The target is SecB from Acinetobacter, a chaperone that holds newly made proteins unfolded for export. The site is an exposed β-strand edge, flanked by a helix and loops.

Target sequence: MSVKLLDHKVMRSLVIFNSDLMDFFSKVKTVEDLPLNHEIIQPTDSVDGIYFVHYQFKHEPKLLEDNDEVKELAVIDMFFRFEVIDEEEVEQKLNNCIPSICYPYMRSFLNTLFANSGVEPVYLPLWFYKDS

Starting sequence of the 71-residue minibinder: MSEEEEVKLVMKVMKYAKKKNGKKPTYVFSYNDKYNRIYLRYKLGDTVIFLNGYISKELAEELEKFLKELQ

In silico complex, binder last:
Amino acid sequence: MSVKLLDHKVMRSLVIFNSDLMDFFSKVKTVEDLPLNHEIIQPTDSVDGIYFVHYQFKHEPKLLEDNDEVKELAVIDMFFRFEVIDEEEVEQKLNNCIPSICYPYMRSFLNTLFANSGVEPVYLPLWFYKDS
Amino acid sequence: MSEEEEVKLVMKVMKYAKKKNGKKPTYVFSYNDKYNRIYLRYKLGDTVIFLNGYISKELAEELEKFLKELQ
Repeated sequence: MSVKLLDHKVMRSLVIFNSDLMDFFSKVKTVEDLPLNHEIIQPTDSVDGIYFVHYQFKHEPKLLEDNDEVKELAVIDMFFRFEVIDEEEVEQKLNNCIPSICYPYMRSFLNTLFANSGVEPVYLPLWFYKDS
Repeated sequence: MSEEEEVKLVMKVMKYAKKKNGKKPTYVFSYNDKYNRIYLRYKLGDTVIFLNGYISKELAEELEKFLKELQ
């Protein structure tokens, strides 16, 4: 395999949830329903073959101030450090890792957070690779 | 959102949850001075807040003082 995950880290998590956020998650059927984003970063001090992926879950509905009610919010930032062995087509290789490597870590973090929160458990969808 | 805006949002949510429920919250708060990292888990009624990440000592102290006074 030409790409290795070296480590990962949760840089920031802010989750405020109540019944409204749980309603959002109850409607999620596939990974594509989730508000996930990523950015590939090459460090400026260039260690050969080392790249970062900033992977973010970001659910920020509008806050209503009329009655001081705060809607749900979930923002989780993860950084993944990868080694790319053969530096041809780096962006394609790393983009293939997003759903197969990065998403399982985000899924596990969120599932664990819900399980420990004392609210109803929510189980996010699995991602699986399709032959193409 | 800046860390200052995040802390203010968290305080606003706590205030709202306290007003709505009237019960005592349960929470865990810690701040690591060495790494400038906060850990907060807060629950009151069906409102849950989880905050983990980098934050200035000044903001962490403000949030801790707010938690203690709001009870």

All structures and binding effects here are computed, not measured. The binder's third strand pairs with target S13, V15 and F17, while its first helix lies over target R12, L14 and I16. Each candidate carries mutations on the template, the best design so far. Residues belong to the binder unless marked as the target's.

Relative to the start, is N52->S predicted to be a tighter or a looser binder?

Result: Tighter, so it becomes the template. This third-strand position keeps its backbone hydrogen bond with target S13, and serine adds one from its side chain. R37 and Y54 also gain bonds to the backbone of target V10 and M11, respectively, suggesting that the strand pairing extends further.

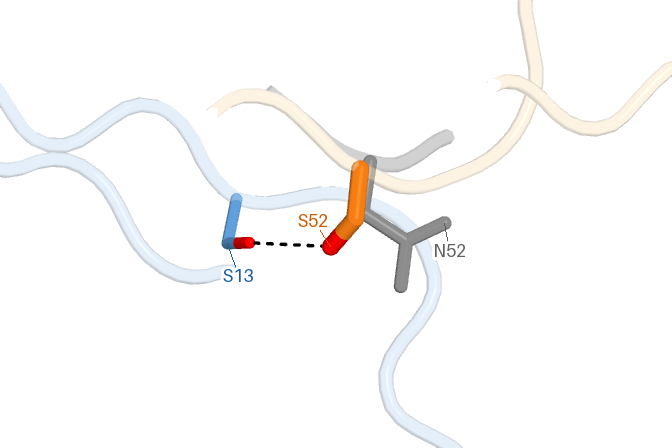
N52->S beside target S13, with the old side chain gray, the new one orange and the target blue. Only one of the repeated predictions is pictured each time, with dashes for its possible hydrogen bonds; the description keeps to bonds found in a majority of the models.

True or false: G53->S boosts predicted affinity.

Result: False; it stays about level, and the template stands. In the loop after the third strand, serine rests against target R12, which glycine only grazed. However, E6 loses its salt bridge to that arginine and S52 its side-chain bond to target S13, so gains and losses may cancel.

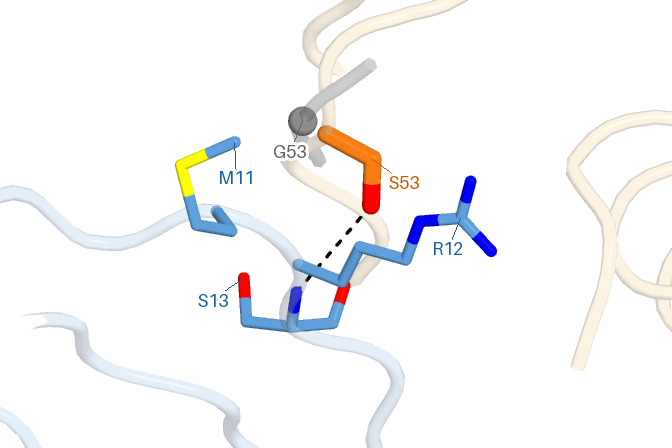
G53->S with target M11, R12 and S13.

Would V10->Y compromise the binder's modelled hold?

Result: Yes, and valine stays. Either side chain reaches from the first helix to target L14, but with tyrosine, E6 loses that leucine and M1 loses its bond to target R12. The bulky ring may nudge the helix out of place.

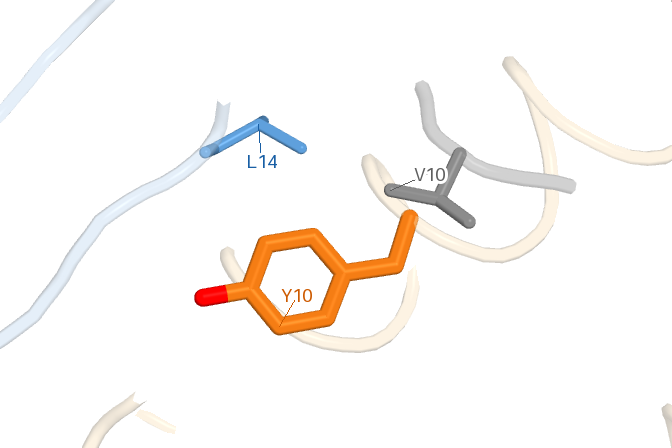
V10->Y beside target L14.

What is the expected effect of I49->V on binding?

Result: It is expected to diminish binding, so isoleucine stays. This third-strand residue touches target I16 either way. Valine is one carbon smaller and probably fills the hydrophobic space less completely.

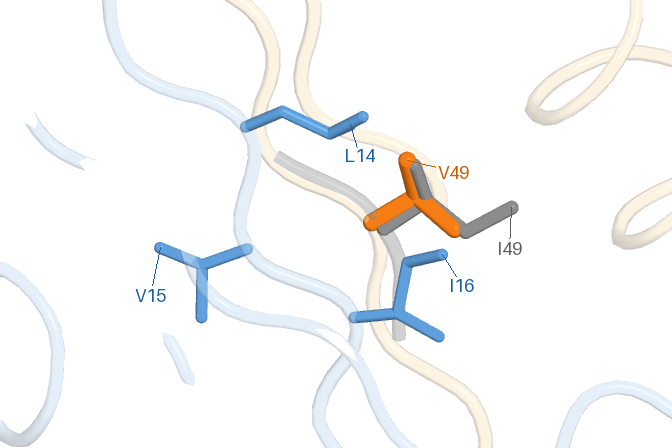
I49->V with target L14, V15 and I16.

Is L51->P a favourable change for predicted binding?

Result: No, strongly unfavourable, and it is dropped. Leucine lies against target L14, whereas the proline variant cannot be placed reliably on the target. Proline lacks an amide hydrogen and restricts the backbone, so it probably distorts the pairing strand.

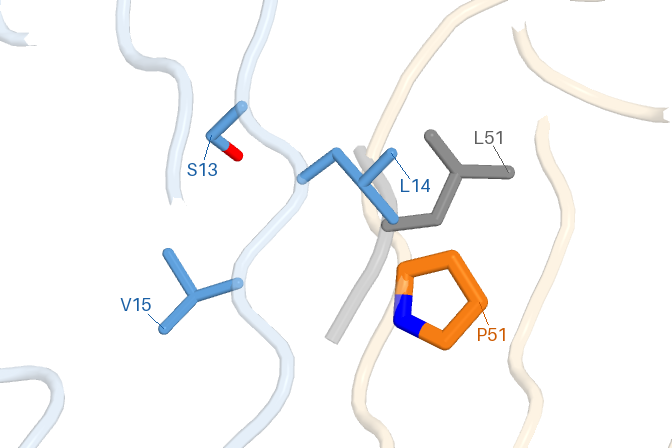
L51->P with target S13, L14 and V15.

With F50->M, is modelled binding tightened or loosened?

Result: Tightened, and this becomes the template. The backbone bond with target V15 persists. Phenylalanine leans on target L113, while methionine reaches target V15 and S117 as well. Its flexible, unbranched chain seems to suit the groove between the target's strand and helix.

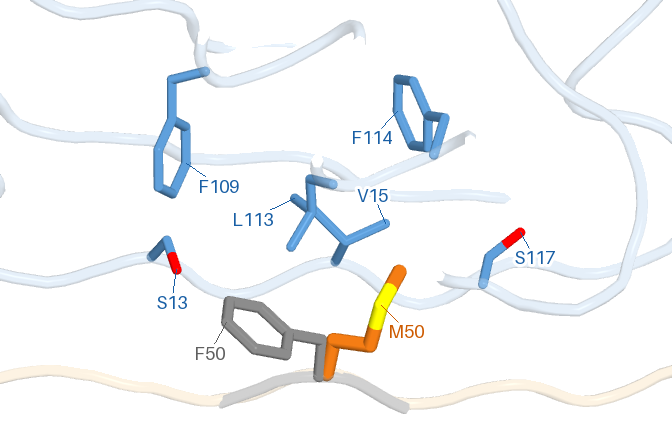
F50->M among target S13, V15, F109, L113, F114 and S117.

Is V13->N predicted to bind more tightly or more loosely than the template?

Result: Neither, so valine stays. Asparagine preserves this helix position's contacts with target I16 and V70, suggesting that a small polar side chain can serve here too.

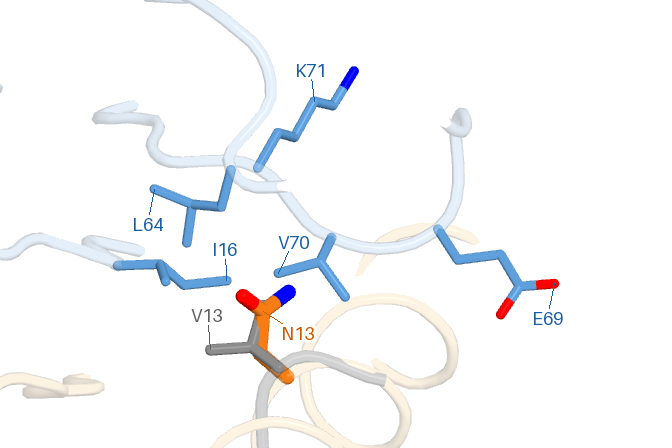
V13->N with target I16, V70 and their neighbours.

True or false: R41->P/S52->A/Y54->F raises computed affinity.

Result: False; it falls sharply, and the template stands. No dependable bound arrangement emerges. In the template, R41 bonds to the backbone of target N116, the S52 hydroxyl bonds to target S13, and Y54 lies on target M11. Proline in the second strand could damage the fold, but the three effects cannot be separated.

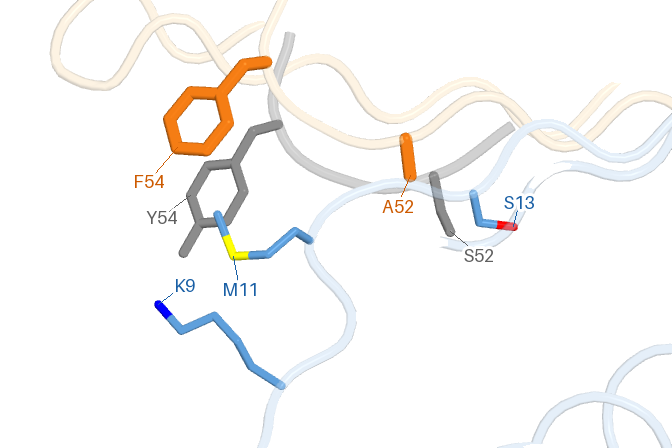
S52->A/Y54->F with target K9, M11 and S13.

Would I49->P weaken the predicted hold on the target?

Result: Yes, severely, and it is discarded. Isoleucine covers target I16, but with proline the model finds no convincing complex. As at position 51, the likely cause is a backbone that no longer suits strand pairing.

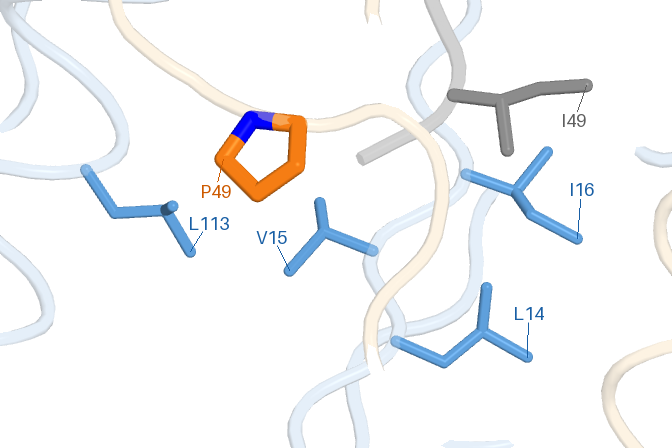
I49->P laid onto the template's pose, with target L14, V15, I16 and L113.

What should we expect of E6->Q/M50->I/S52->H?

Result: Diminished binding is predicted, so none is kept. Glutamine replaces the salt bridge to target R12 with a hydrogen bond. Isoleucine retains target L113 but loses packing against target V15 and S117, and histidine lacks serine's side-chain bond to target S13. Any of these losses could contribute.

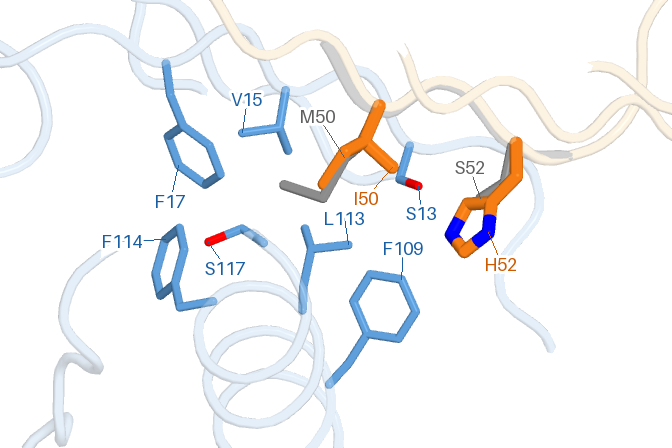
M50->I/S52->H with target S13, V15, L113, S117 and their neighbours.

Does the model count E6->W as favourable for binding?

Result: It is neutral, and glutamate stays. Tryptophan gives up the salt bridge but spreads from the helix across target R12, S13 and L14. Amid other contact shifts, its broad surface may make up for the missing charge.

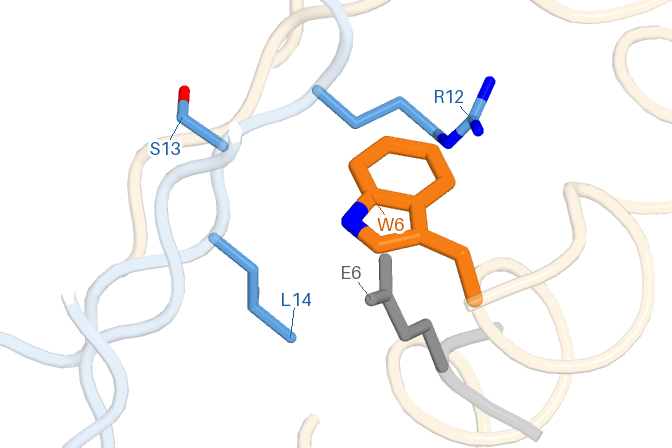
E6->W with target R12, S13 and L14.

Does K12->E/K43->N/V48->K tighten or loosen predicted binding?

Result: It loosens it, and the template stands. Helix position 12 loses target D68, plausibly through charge repulsion, and second-strand position 43 loses a marginal touch on target G118. Lysine at 48 still pairs with target F17 but loses the hydrophobic contact with target V119. No single mutation can be blamed.

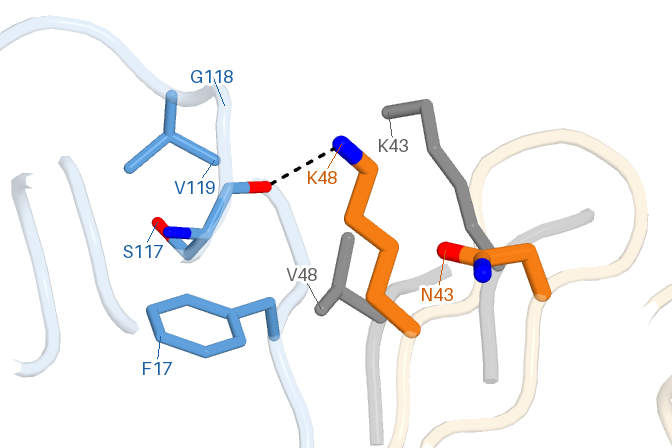
K43->N/V48->K with target F17, S117, G118 and V119.

Compared with the template, is Y16->K/D46->Y/S52->E modelled as tighter or looser?

Result: Tighter, and all three enter the template. On the helix, K16 trades tyrosine's packing against target D68 and E69 for a bond to the backbone of target D68, while K20 gains a salt bridge with target E69. In the loop, Y46 settles on target S19 and D20, where aspartate hardly reached the target. E52 gives up serine's side-chain bond but keeps the backbone pairing and meets target F109. This comparison alone cannot divide the credit.

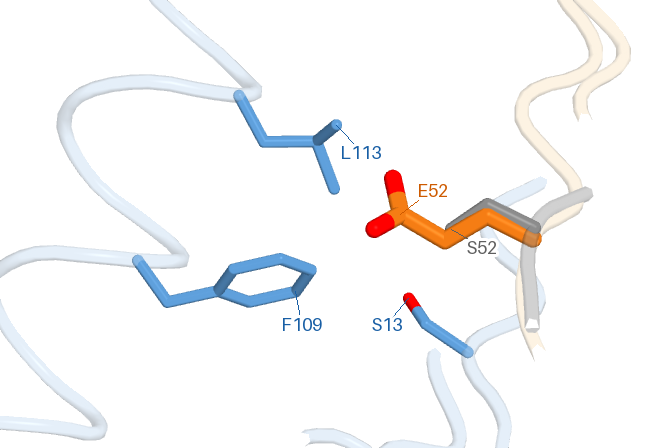
S52->E with target S13, F109 and L113.

True or false: I49->L improves predicted affinity.

Result: False; it goes down, and isoleucine stays. Leucine still meets target I16, but V10 loses target L14, and M50 shifts its packing from target V15 and S117 toward target F109. Since valine also falls short, both isoleucine's size and its branching near the backbone appear to matter.

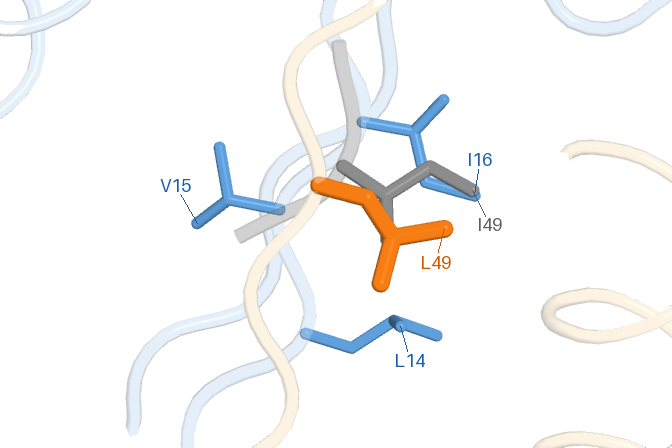
I49->L with target L14, V15 and I16.

Is M50->L likely to compromise the computed hold?

Result: Yes, so methionine stays. Leucine keeps target V15, L113 and S117 but misses target F17, which methionine reaches in this template. L51 and E52 also lose contacts. A shorter, branched chain may fit the groove less comfortably.

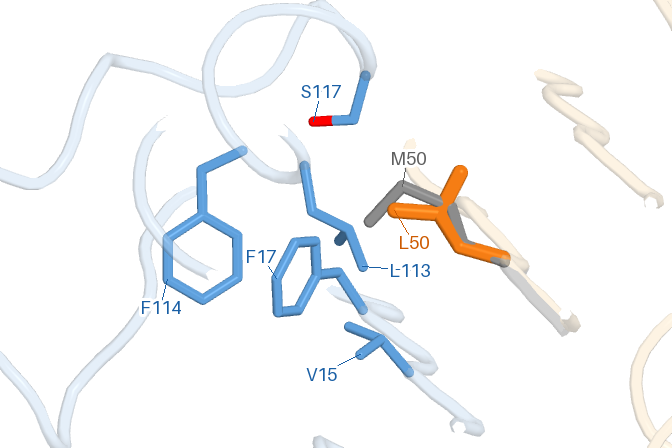
M50->L among target V15, F17, L113, F114 and S117.

How is M50->Y expected to affect binding?

Result: It is expected to diminish it, and the template stands. Tyrosine keeps target L113 but contacts target S13 and F109 in place of packing on target V15, F17 and S117. E52 loses target F109, perhaps displaced by the ring.

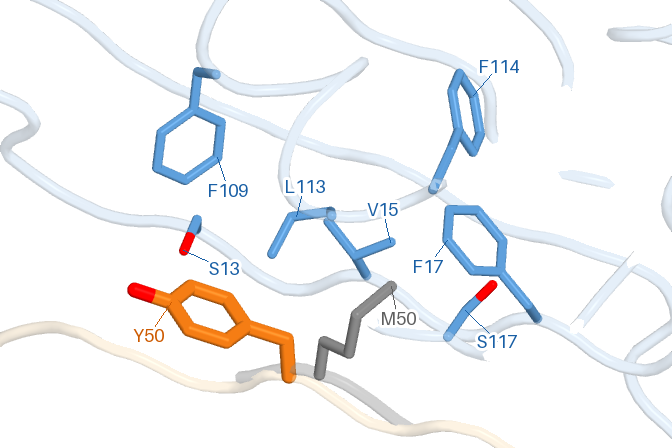
M50->Y with target S13, V15, F17, F109, L113 and their neighbours.

Is E52->T favourable for modelled binding?

Result: No, unfavourable, so glutamate stays. Threonine restores a side-chain bond to target S13 but loses target F109, and M50 no longer presses against target V15. In this template, glutamate's reach seems worth more than a hydroxyl's bond.

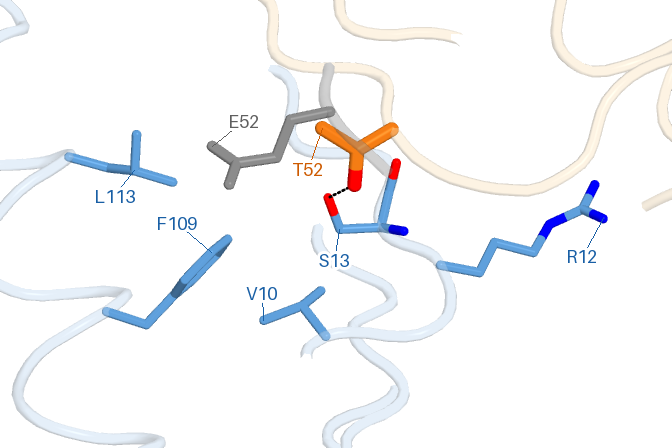
E52->T with target V10, R12, S13, F109 and L113.

With Y46->V, is predicted binding tightened or loosened?

Result: Seemingly neither, and tyrosine stays. Valine holds target S19 and lets go of target D20, while K16 gains a salt bridge with target D68. An aromatic ring appears dispensable in this loop.

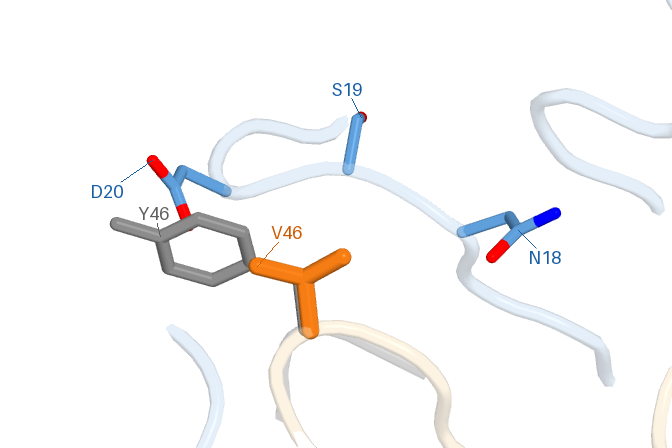
Y46->V with target N18, S19 and D20.

Is R37->F/K43->T/M50->Y predicted to be a tighter or a looser binder?

Result: Far looser, and it is set aside. Second-strand position 37 loses its bond to the backbone of target V10, position 43 loses its faint contact, and Y50 packs only against target L113. The drop exceeds that of M50->Y alone, suggesting a further cost from one or both of the other mutations.

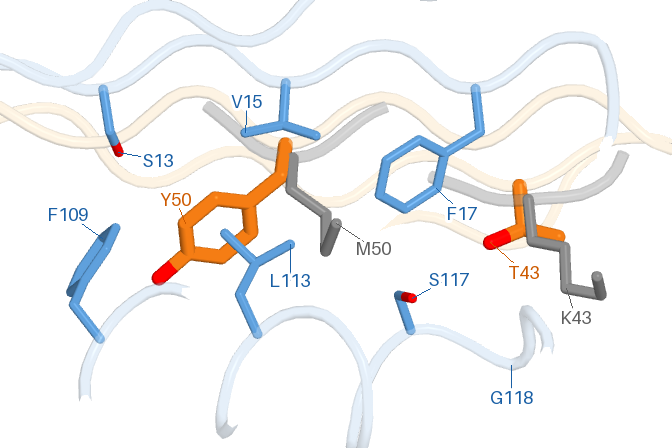
K43->T/M50->Y with target V15, F17, L113, S117, G118 and their neighbours.

The best design overall is Y16->K/D46->Y/F50->M/N52->E relative to the start. It is predicted to bind far better than the start, with a confidently modelled interface.

Its sequence: MSEEEEVKLVMKVMKKAKKKNGKKPTYVFSYNDKYNRIYLRYKLGYTVIMLEGYISKELAEELEKFLKELQ

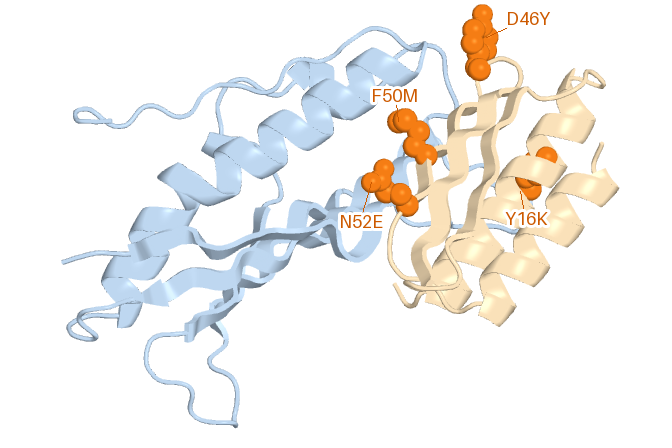
The whole final complex, with the target pale blue, the binder pale orange and the side chains that differ from the start as orange spheres.

What, then, does this target want? The predictions favour a regular binder strand from positions 48 to 52, paired with target F17, V15 and S13. Toward target I16 and L14, they favour isoleucine at 49 and retain leucine at 51, with a compact valine at helix position 10. Toward the target's helix, they favour flexible methionine at 50 over leucine or an aromatic ring, and glutamate at 52 over threonine. Valine at 48, the backbone bonds of R37 and Y54, and lysines near target D68 and E69 also look useful, though no candidate isolates them.

Positions 6, 13, 46 and 53 each tolerate the single mutation tried. The predictions argue against bulk at 10, against even conservative swaps at 49, and most strongly against proline in the pairing strand.